Scientist: The surface this nanobody covers is a largely helical face of an acyl carrier protein from a Saprospiraceae bacterium, where hydrophobic side chains lie among charged ones.

The target sequence is: MKTHILQYLSYILGRPAQQIYSSDSLENDLQLDSIDRMDLIFKLENMFGVELSADEIEKVNTVDDLCFAFEHSHSLLTH

The starting nanobody is: QVKLQESGGGLVQPGGSLRLSCASSVPFFSFNFVGWYRQAPGKQRELVAGIFRRGFILYADSVKGRFTISRDDAKNTVFLQMNSLTTEDTAVYYCNARNYPGLATDDYWGQGTQVTVSS

Predicted complex (target, then binder):
Amino acid sequence: MKTHILQYLSYILGRPAQQIYSSDSLENDLQLDSIDRMDLIFKLENMFGVELSADEIEKVNTVDDLCFAFEHSHSLLTH
Amino acid sequence: QVKLQESGGGLVQPGGSLRLSCASSVPFFSFNFVGWYRQAPGKQRELVAGIFRRGFILYADSVKGRFTISRDDAKNTVFLQMNSLTTEDTAVYYCNARNYPGLATDDYWGQGTQVTVSS
């Protein structure tokens, strides 16, 4: 799941996945504004077949936050 | 084929109000995002307000508290209520709708409606 998220970020940002760091802020380091962030989240929901809550979406600020939110939600569906 | 048509633009004095409407040839509830962008002369097109699926709403900081976006599924219409207008709100306003088929984005735009705020 993390690998797919990094590959997608690499695709939309036009940079190698190796240059996308877990600590990168989506807004400040990757320059994804509020609408870009929401577009990204809803596209990933479609990709993984999960829906994040409003509270989970609010907590997504870094690449690591994004990966954690989807890995956690996916884990709950596959148990 | 998706078609979007804006209406409700015009000339208004500062402090006045306008209500923009956008009609669609397909149901608005079927889109992942519906919203309004604007472009003033010499400026880049910018988000004004939008509704994502499940009811998440975003506003540009410059319009918060003055503008309200809404969607009426029975009329299949998206509205932008614009209050307390200033000359800085003068722009062409565009209706936008988006879907995310797989990893792609299908992006649809109206032709725009002019809003002019002037004494």

Numbering runs sequentially along each chain, without an antibody scheme. What holds the two together?

Colleague: Every structure and binding outcome here is computed, not measured. The binder's CDR2 covers the target's Ile35, Met38 and Phe42 and pairs with its Glu45, while CDR3 reaches its Asp39 and Lys43.

Scientist: The first trial is Phe52→Arg/Arg54→Gly/Phe56→Met/Thr105→Ser. The binder's two phenylalanines cover the target's Met38 and Phe42, Arg54 pairs with its Glu45, and Thr105 hydrogen-bonds to its Lys43. Is predicted affinity enhanced over the start?

Colleague: No, diminished, and no reliable pose emerges. Losing two rings and a salt bridge together may strip too much from CDR2.

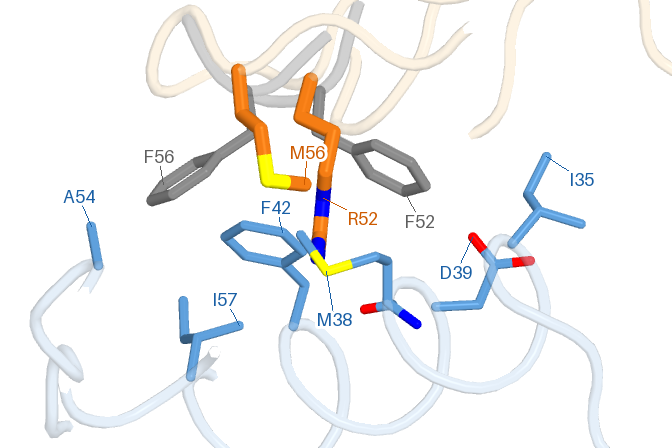
Phe52→Arg/Phe56→Met on the earlier pose near the target's Met38 and Phe42, with old side chains gray, new ones orange and target residues blue. The close-ups each come from a single predicted structure, whose polar contacts are dashed; the text counts only contacts that most of the models share.

Scientist: Take Phe56→Ile/Tyr100→Ile. The binder's Phe56 rests on the target's Met38, Phe42, Ala54 and Ile57. Tyr100 lies against its Phe42 and Lys43 and hydrogen-bonds to its Asp39. Would the complex be more or less stable?

Colleague: Less stable, by prediction, with the placement uncertain. Isoleucine may cover less of that hydrophobic patch than Phe56 does, but the two substitutions can't be separated.

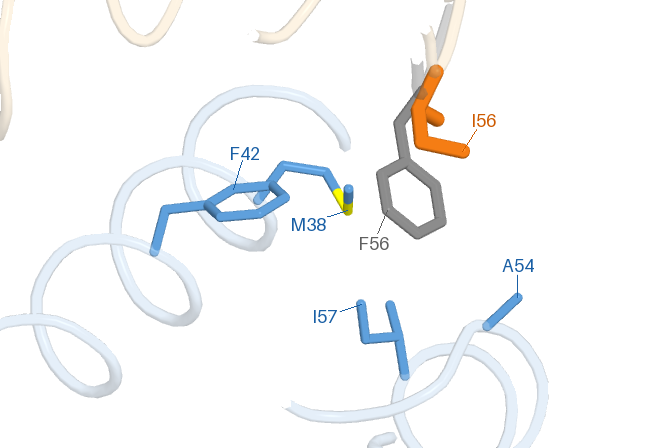
Phe56→Ile on the earlier pose, beside the target's Met38, Phe42, Ala54 and Ile57.

Scientist: Predict the outcome of Asn32→Asp/Phe52→Ser/Phe56→Trp/Arg98→Tyr. The binder's Asn32 grazes the target's Asn46, both rings lie on its hydrophobic patch, and Arg98 pairs with its Asp39.

Colleague: Complex formation is predicted to be strongly disfavoured, with no dependable pose. Removing a positive charge and adding a negative one probably suits this acidic surface poorly.

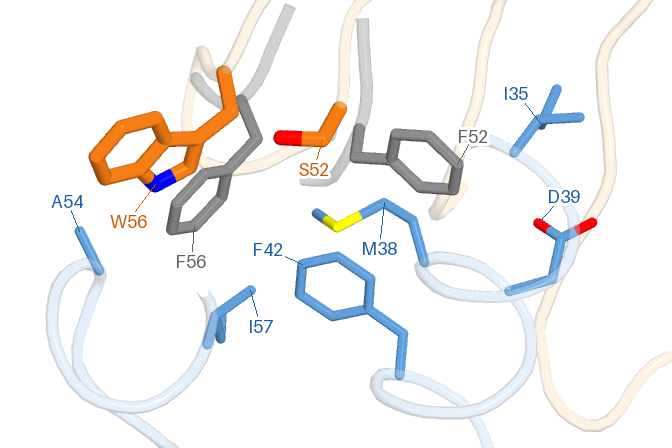
Phe52→Ser/Phe56→Trp on the earlier pose, near the target's Ile35, Met38 and Phe42.

Scientist: In the binder, Arg53 and Arg54 pair with the target's Glu45, Arg98 with its Asp39, and Phe56 contacts its Ile57. Does Arg53→His/Arg54→Lys/Phe56→Tyr/Arg98→Lys make a better binder?

Colleague: No, a worse one in the predictions, and its position is unresolved. These substitutions look conservative, but lysine and histidine may not reproduce arginine's broad hydrogen bonding to carboxylates.

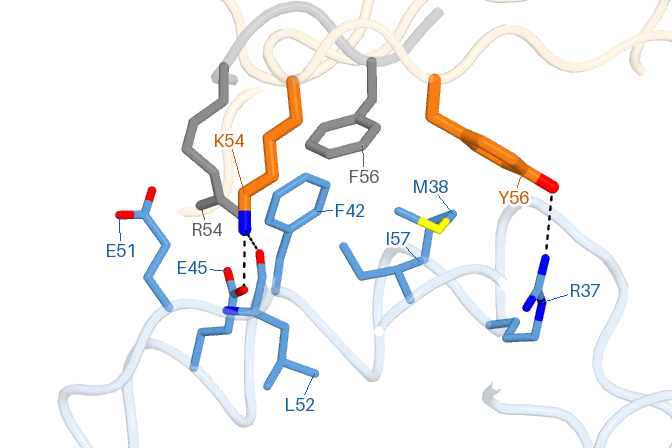
Arg54→Lys/Phe56→Tyr near the target's Phe42, Glu45 and Glu51.

Scientist: Does Asn32→Pro/Phe56→Gln help or hurt? The binder's Asn32 only brushes the target's Asn46, while Phe56 sits among its hydrophobic residues.

Colleague: It hurts predicted binding badly, leaving no trustworthy pose. Glutamine brings a polar amide to a greasy patch, and proline may distort CDR1.

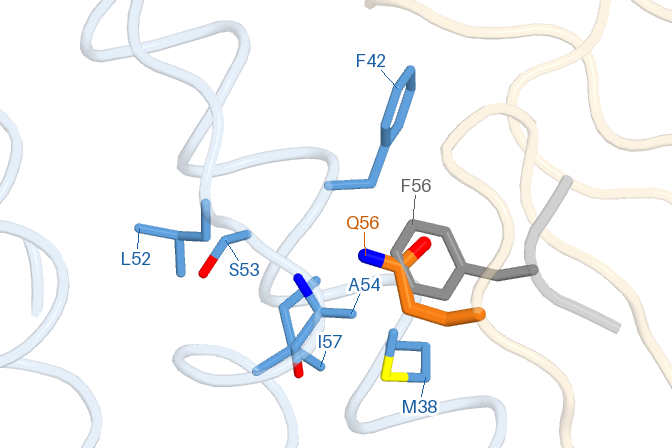
Phe56→Gln beside the target's Met38, Phe42 and Ile57.

Scientist: Consider Phe52→Ile/Arg54→Gln/Phe56→Tyr/Ala104→Pro. The binder's three CDR2 residues surround the target's Phe42, and Ala104 just reaches its Lys43. Is affinity expected to be enhanced?

Colleague: No, greatly diminished, with no clear placement. Glutamine cannot keep the salt bridge to the target's Glu45, which is one possible cause among several.

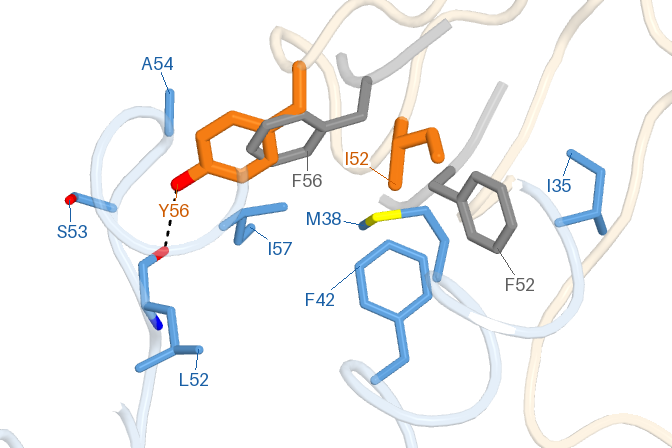
Phe52→Ile/Phe56→Tyr near the target's Ile35, Met38, Phe42 and Ile57.

Scientist: The binder's Phe52 touches the target's Ile35, Met38, Asp39 and Phe42, and Leu103 touches its Tyr8 and Met47. With Phe52→Leu/Leu103→Thr, is the complex more or less stable?

Colleague: Much less stable, as modelled. Two hydrophobic side chains shrink at once, but without a credible pose the contacts offer no explanation.

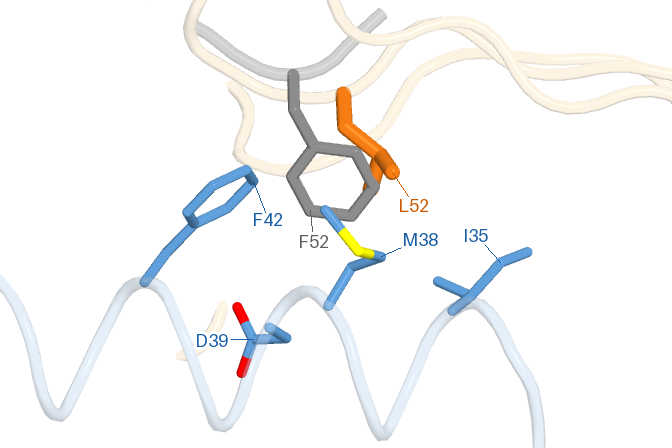
Phe52→Leu beside the target's Ile35, Met38, Asp39 and Phe42.

Scientist: Predict the outcome of Val34→Met/Leu58→Val/Tyr100→Ile/Ala104→Leu. The binder's Val34 has no lasting contact, Leu58 touches the target's Ser34 and Ile35, Tyr100 hydrogen-bonds to its Asp39, and Ala104 skims its Lys43.

Colleague: Complex formation is predicted to be favoured, so this becomes the best design so far. The binder's Leu104 nestles among the target's Ile12, Asp36, Asp39, Leu40 and Lys43, plausibly filling space that alanine leaves empty. Ile100 rests only on the target's Asn46, Val58 keeps its Ile35, and Met34 makes no steady contact. The binder's Asn32 gains hydrogen bonds to the target's Asp39, while Arg53 loses its salt bridge. No substitution earns the credit alone.

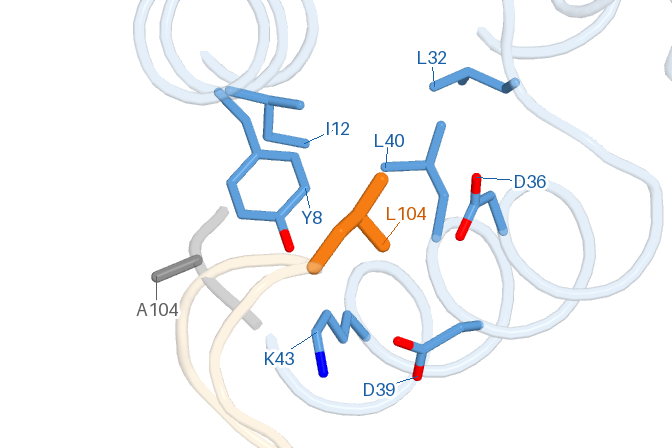
Ala104→Leu on the new pose, among the target's Ile12, Asp36, Asp39, Leu40 and Lys43.

Scientist: On that design, the binder's Phe52 still faces the hydrophobic patch, Arg53 grazes the target's Phe42, Pro101 grazes its Lys43, and Leu103 lies on its Tyr11. Does Phe52→Tyr/Arg53→Asn/Pro101→Leu/Leu103→Glu make a better binder?

Colleague: No, a far worse one by prediction, with no settled pose. Glutamate replaces a hydrophobic contact with a charge, and losing proline may loosen CDR3.

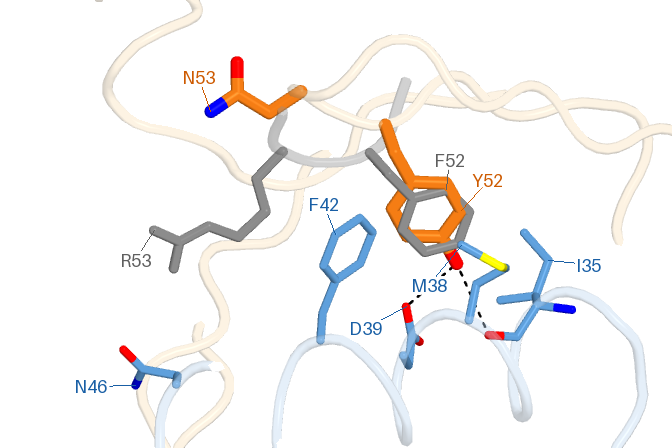
Phe52→Tyr/Arg53→Asn near the target's Met38, Phe42 and Asn46.

Scientist: Does Asn99→Trp/Leu104→His help or hurt? The binder's Asn99 makes a backbone hydrogen bond to the target's Lys43, and Leu104 sits against its Ile12 and Leu40.

Colleague: It hurts, in the predictions. The binder's Trp99 keeps the backbone bond, but His104 merely brushes the target's Asp36. The lost leucine packing is the likelier cause.

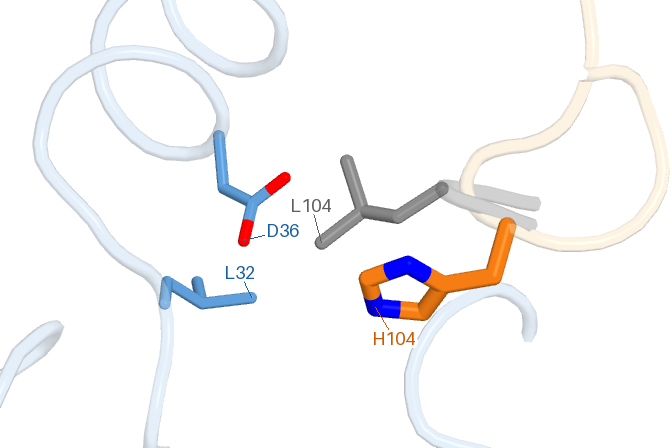
Leu104→His on the new pose, near the target's Leu32 and Asp36.

Scientist: The binder's Arg54 now pairs with the target's Glu45 and Glu51, and Ile100 touches its Asn46. Does Arg54→Trp/Ile100→Asp enhance predicted affinity over the best design so far?

Colleague: No, it is sharply diminished, and the pose is uncertain. Tryptophan cannot form those salt bridges, and aspartate adds negative charge facing an acidic target.

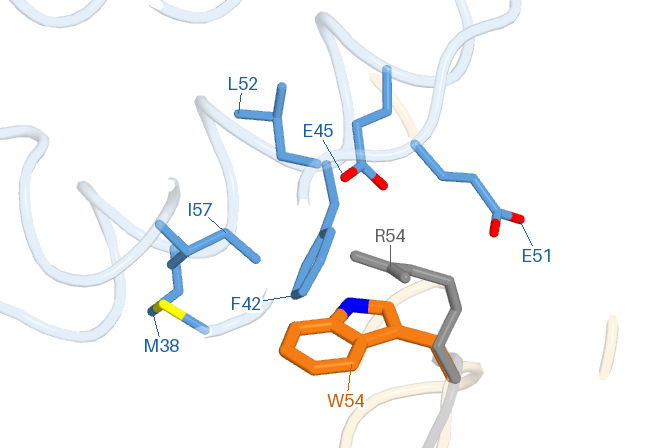
Arg54→Trp on the earlier pose, near the target's Phe42, Glu45 and Glu51.

Scientist: The binder's Phe33 touches the target's Ile35, and Phe52 spans its Ile35, Met38, Asp39 and Phe42. Would Phe33→Ile/Phe52→Thr make the complex more or less stable?

Colleague: More stable, as computed, and this is now the best design so far. The binder's Ile33 reaches the target's Ile35, Met38 and Asp39, while Thr52 keeps Met38 and Phe42. The binder's framework Tyr37 gains contact with the target's Ile35 and hydrogen-bonds to its Asp33, though Val58 leaves that isoleucine. The two smaller side chains may together let the helix sit closer.

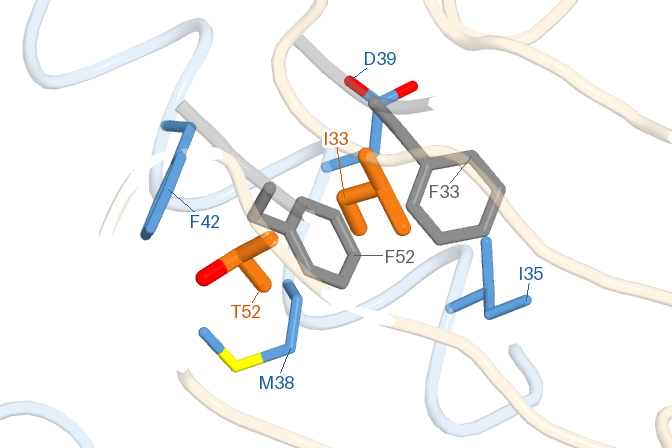
Phe33→Ile/Phe52→Thr beside the target's Ile35, Met38, Asp39 and Phe42.

Scientist: Building on that, predict the outcome of Thr52→Phe/Arg54→Asn. The binder's Thr52 touches the target's Met38 and Phe42, and Arg54 binds both glutamates and the backbone of its Leu52.

Colleague: Complex formation is predicted to be heavily disfavoured. The binder's Phe52 reaches no further partners, and Asn54 only grazes the target's Phe42, which Arg53 and Phe56 no longer pack against. Asparagine seems too short, and lacks the charge, to hold this edge.

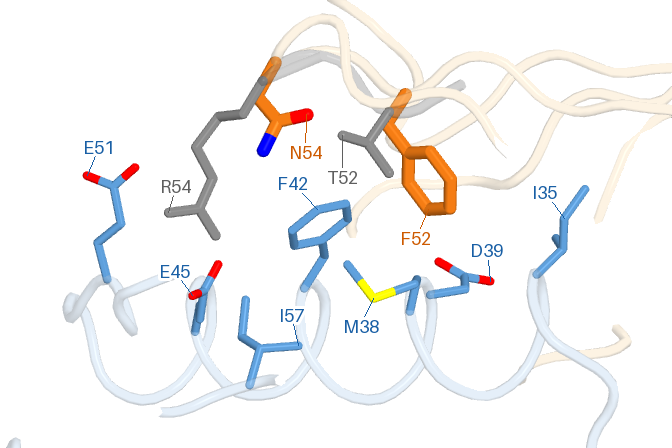
Thr52→Phe/Arg54→Asn near the target's Met38, Phe42, Glu45 and Glu51.

Scientist: Does Thr52→Phe/Arg98→Lys make a better binder? The binder's Thr52 sits as before, and Arg98 pairs with the target's Asp36 and Asp39.

Colleague: No, the prediction is a much worse one. The binder's Lys98 keeps the salt bridge to the target's Asp36 but loses the one to Asp39, suggesting that arginine spans the pair better. Phe52 again adds no partners and could share the blame in both trials.

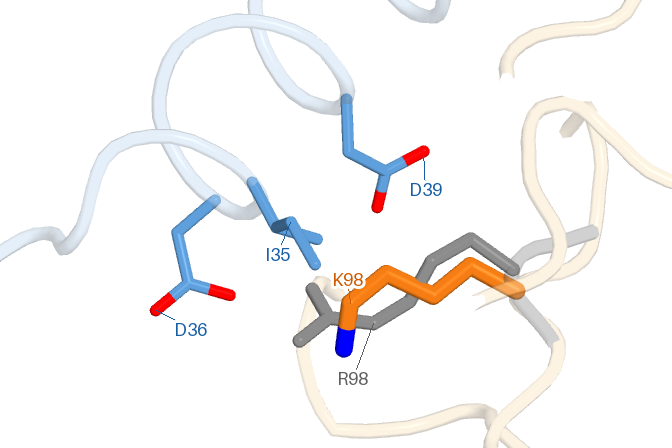
Arg98→Lys beside the target's Ile35, Asp36 and Asp39.

Scientist: Does Gly102→Asn/Leu104→Phe help or hurt? The binder's Gly102 skims the target's Lys43, and Leu104 sits among its Ile12, Asp39, Leu40 and Lys43.

Colleague: It hurts predicted binding greatly. The binder's Phe104 only brushes the target's Tyr11, Asn102 makes glancing contacts, and Arg98 loses its salt bridge to the target's Asp39. The ring may not fit leucine's space, or the loop may need glycine's flexibility.

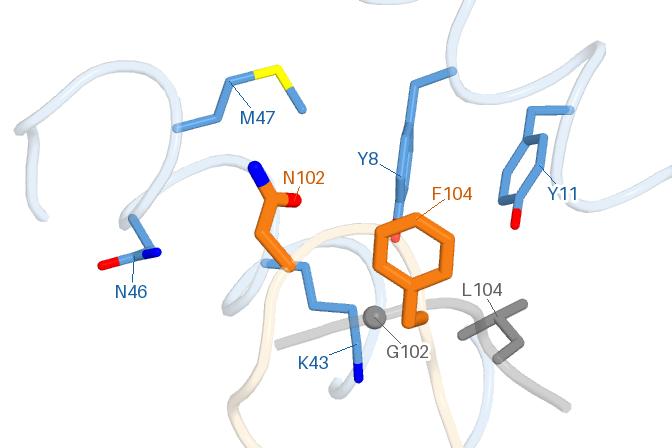
Gly102→Asn/Leu104→Phe on the new pose, near the target's Tyr11, Lys43 and Asn46.

Scientist: Take Arg54→Trp/Phe56→Leu/Gly102→Gln/Leu104→Ser. The binder's Arg54 holds the target's glutamates, Phe56 covers its Met38 and Ile57, and Gly102 and Leu104 border its Lys43. Is predicted affinity enhanced?

Colleague: No, greatly diminished, and the binder shifts. Its Trp54 rests on the target's Phe42 without salt bridges, while Leu56, Gln102 and Ser104 make only slight contact. New packing by the binder's Pro101 and Thr105 apparently cannot compensate.

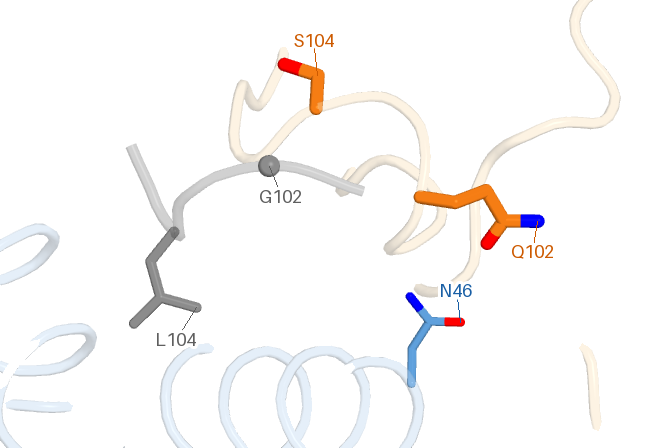
Gly102→Gln/Leu104→Ser on the new pose, with the target's Asn46.

Scientist: The binder's Asn99 and Pro101 make backbone hydrogen bonds with the target's Lys43, Ile100 touches its Asn46, and Leu104 its Leu40. With Asn99→Trp/Ile100→Tyr/Pro101→Tyr/Leu104→His, is the complex more or less stable?

Colleague: Far less stable, by prediction, with no convincing pose. Four aromatic side chains may crowd the loop, and the leucine packing is again given up.

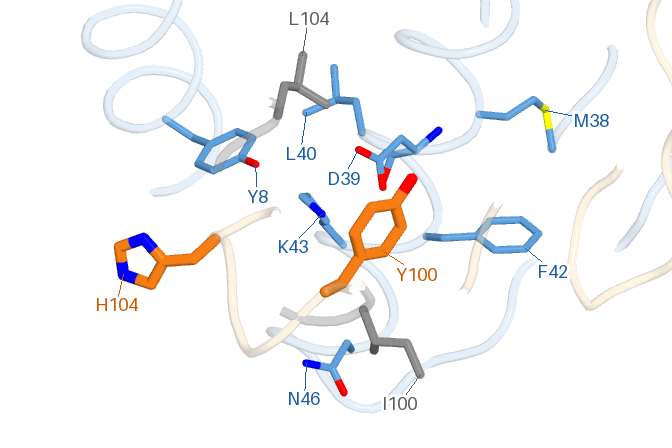
Ile100→Tyr/Leu104→His on the earlier pose, near the target's Asp39, Leu40 and Lys43.

Scientist: Predict the outcome of Asn32→Asp/Leu104→Asn. The binder's Asn32 hydrogen-bonds to the target's Asp39 and touches its Phe42, while Leu104 lies against its Ile12 and Leu40.

Colleague: Complex formation is predicted to be strongly disfavoured. Neither new residue holds a steady contact. The aspartate probably repels the target's Asp39, and asparagine, though close to leucine in size, is too polar for that space.

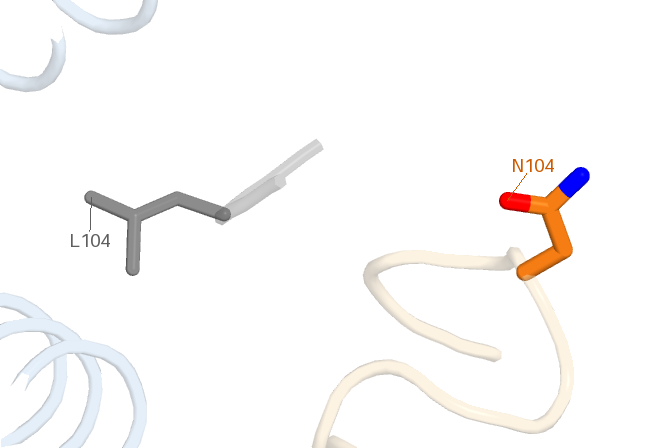
Leu104→Asn on the new pose, with no target residues drawn.

Scientist: Which design comes out best overall?

Colleague: The one carrying Phe33→Ile/Val34→Met/Phe52→Thr/Leu58→Val/Tyr100→Ile/Ala104→Leu. Its predicted binding is far better than the start's, though the modelled interface is only moderately certain.

Its sequence is: QVKLQESGGGLVQPGGSLRLSCASSVPFFSFNIMGWYRQAPGKQRELVAGITRRGFIVYADSVKGRFTISRDDAKNTVFLQMNSLTTEDTAVYYCNARNIPGLLTDDYWGQGTQVTVSS

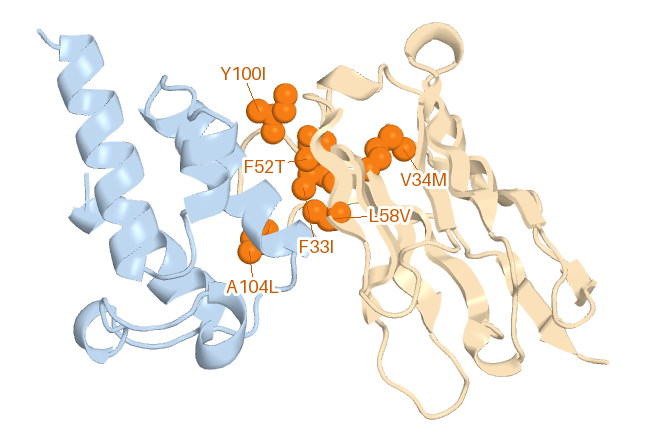
The whole final complex, with the target pale blue, the binder pale orange and side chains that differ from the start as orange spheres.

Scientist: So what does this target want from a binder?

Colleague: The predictions favour hydrophobic packing flanked by arginines. The binder's compact Ile33 and Thr52, together with Phe56, cover the patch formed by the target's Ile35, Met38, Phe42 and Ile57, with framework Tyr37 at its rim. The binder's Leu104 supplies a branched aliphatic side chain against the target's Ile12 and Leu40.

Around that core, the binder's Arg54 pairs with the target's Glu45 and Glu51, Arg98 with its Asp36 and Asp39, and neutral Asn32 hydrogen-bonds to its Asp39. The CDR3 backbone holds the target's Lys43.

Since substitutions always come in groups, each preference is an inference. The predictions argue against adding acidic residues at the interface, replacing Phe56 or the arginines at 54 and 98 even conservatively, restoring a ring at 52 alongside Ile33, and putting a polar or aromatic side chain at 104.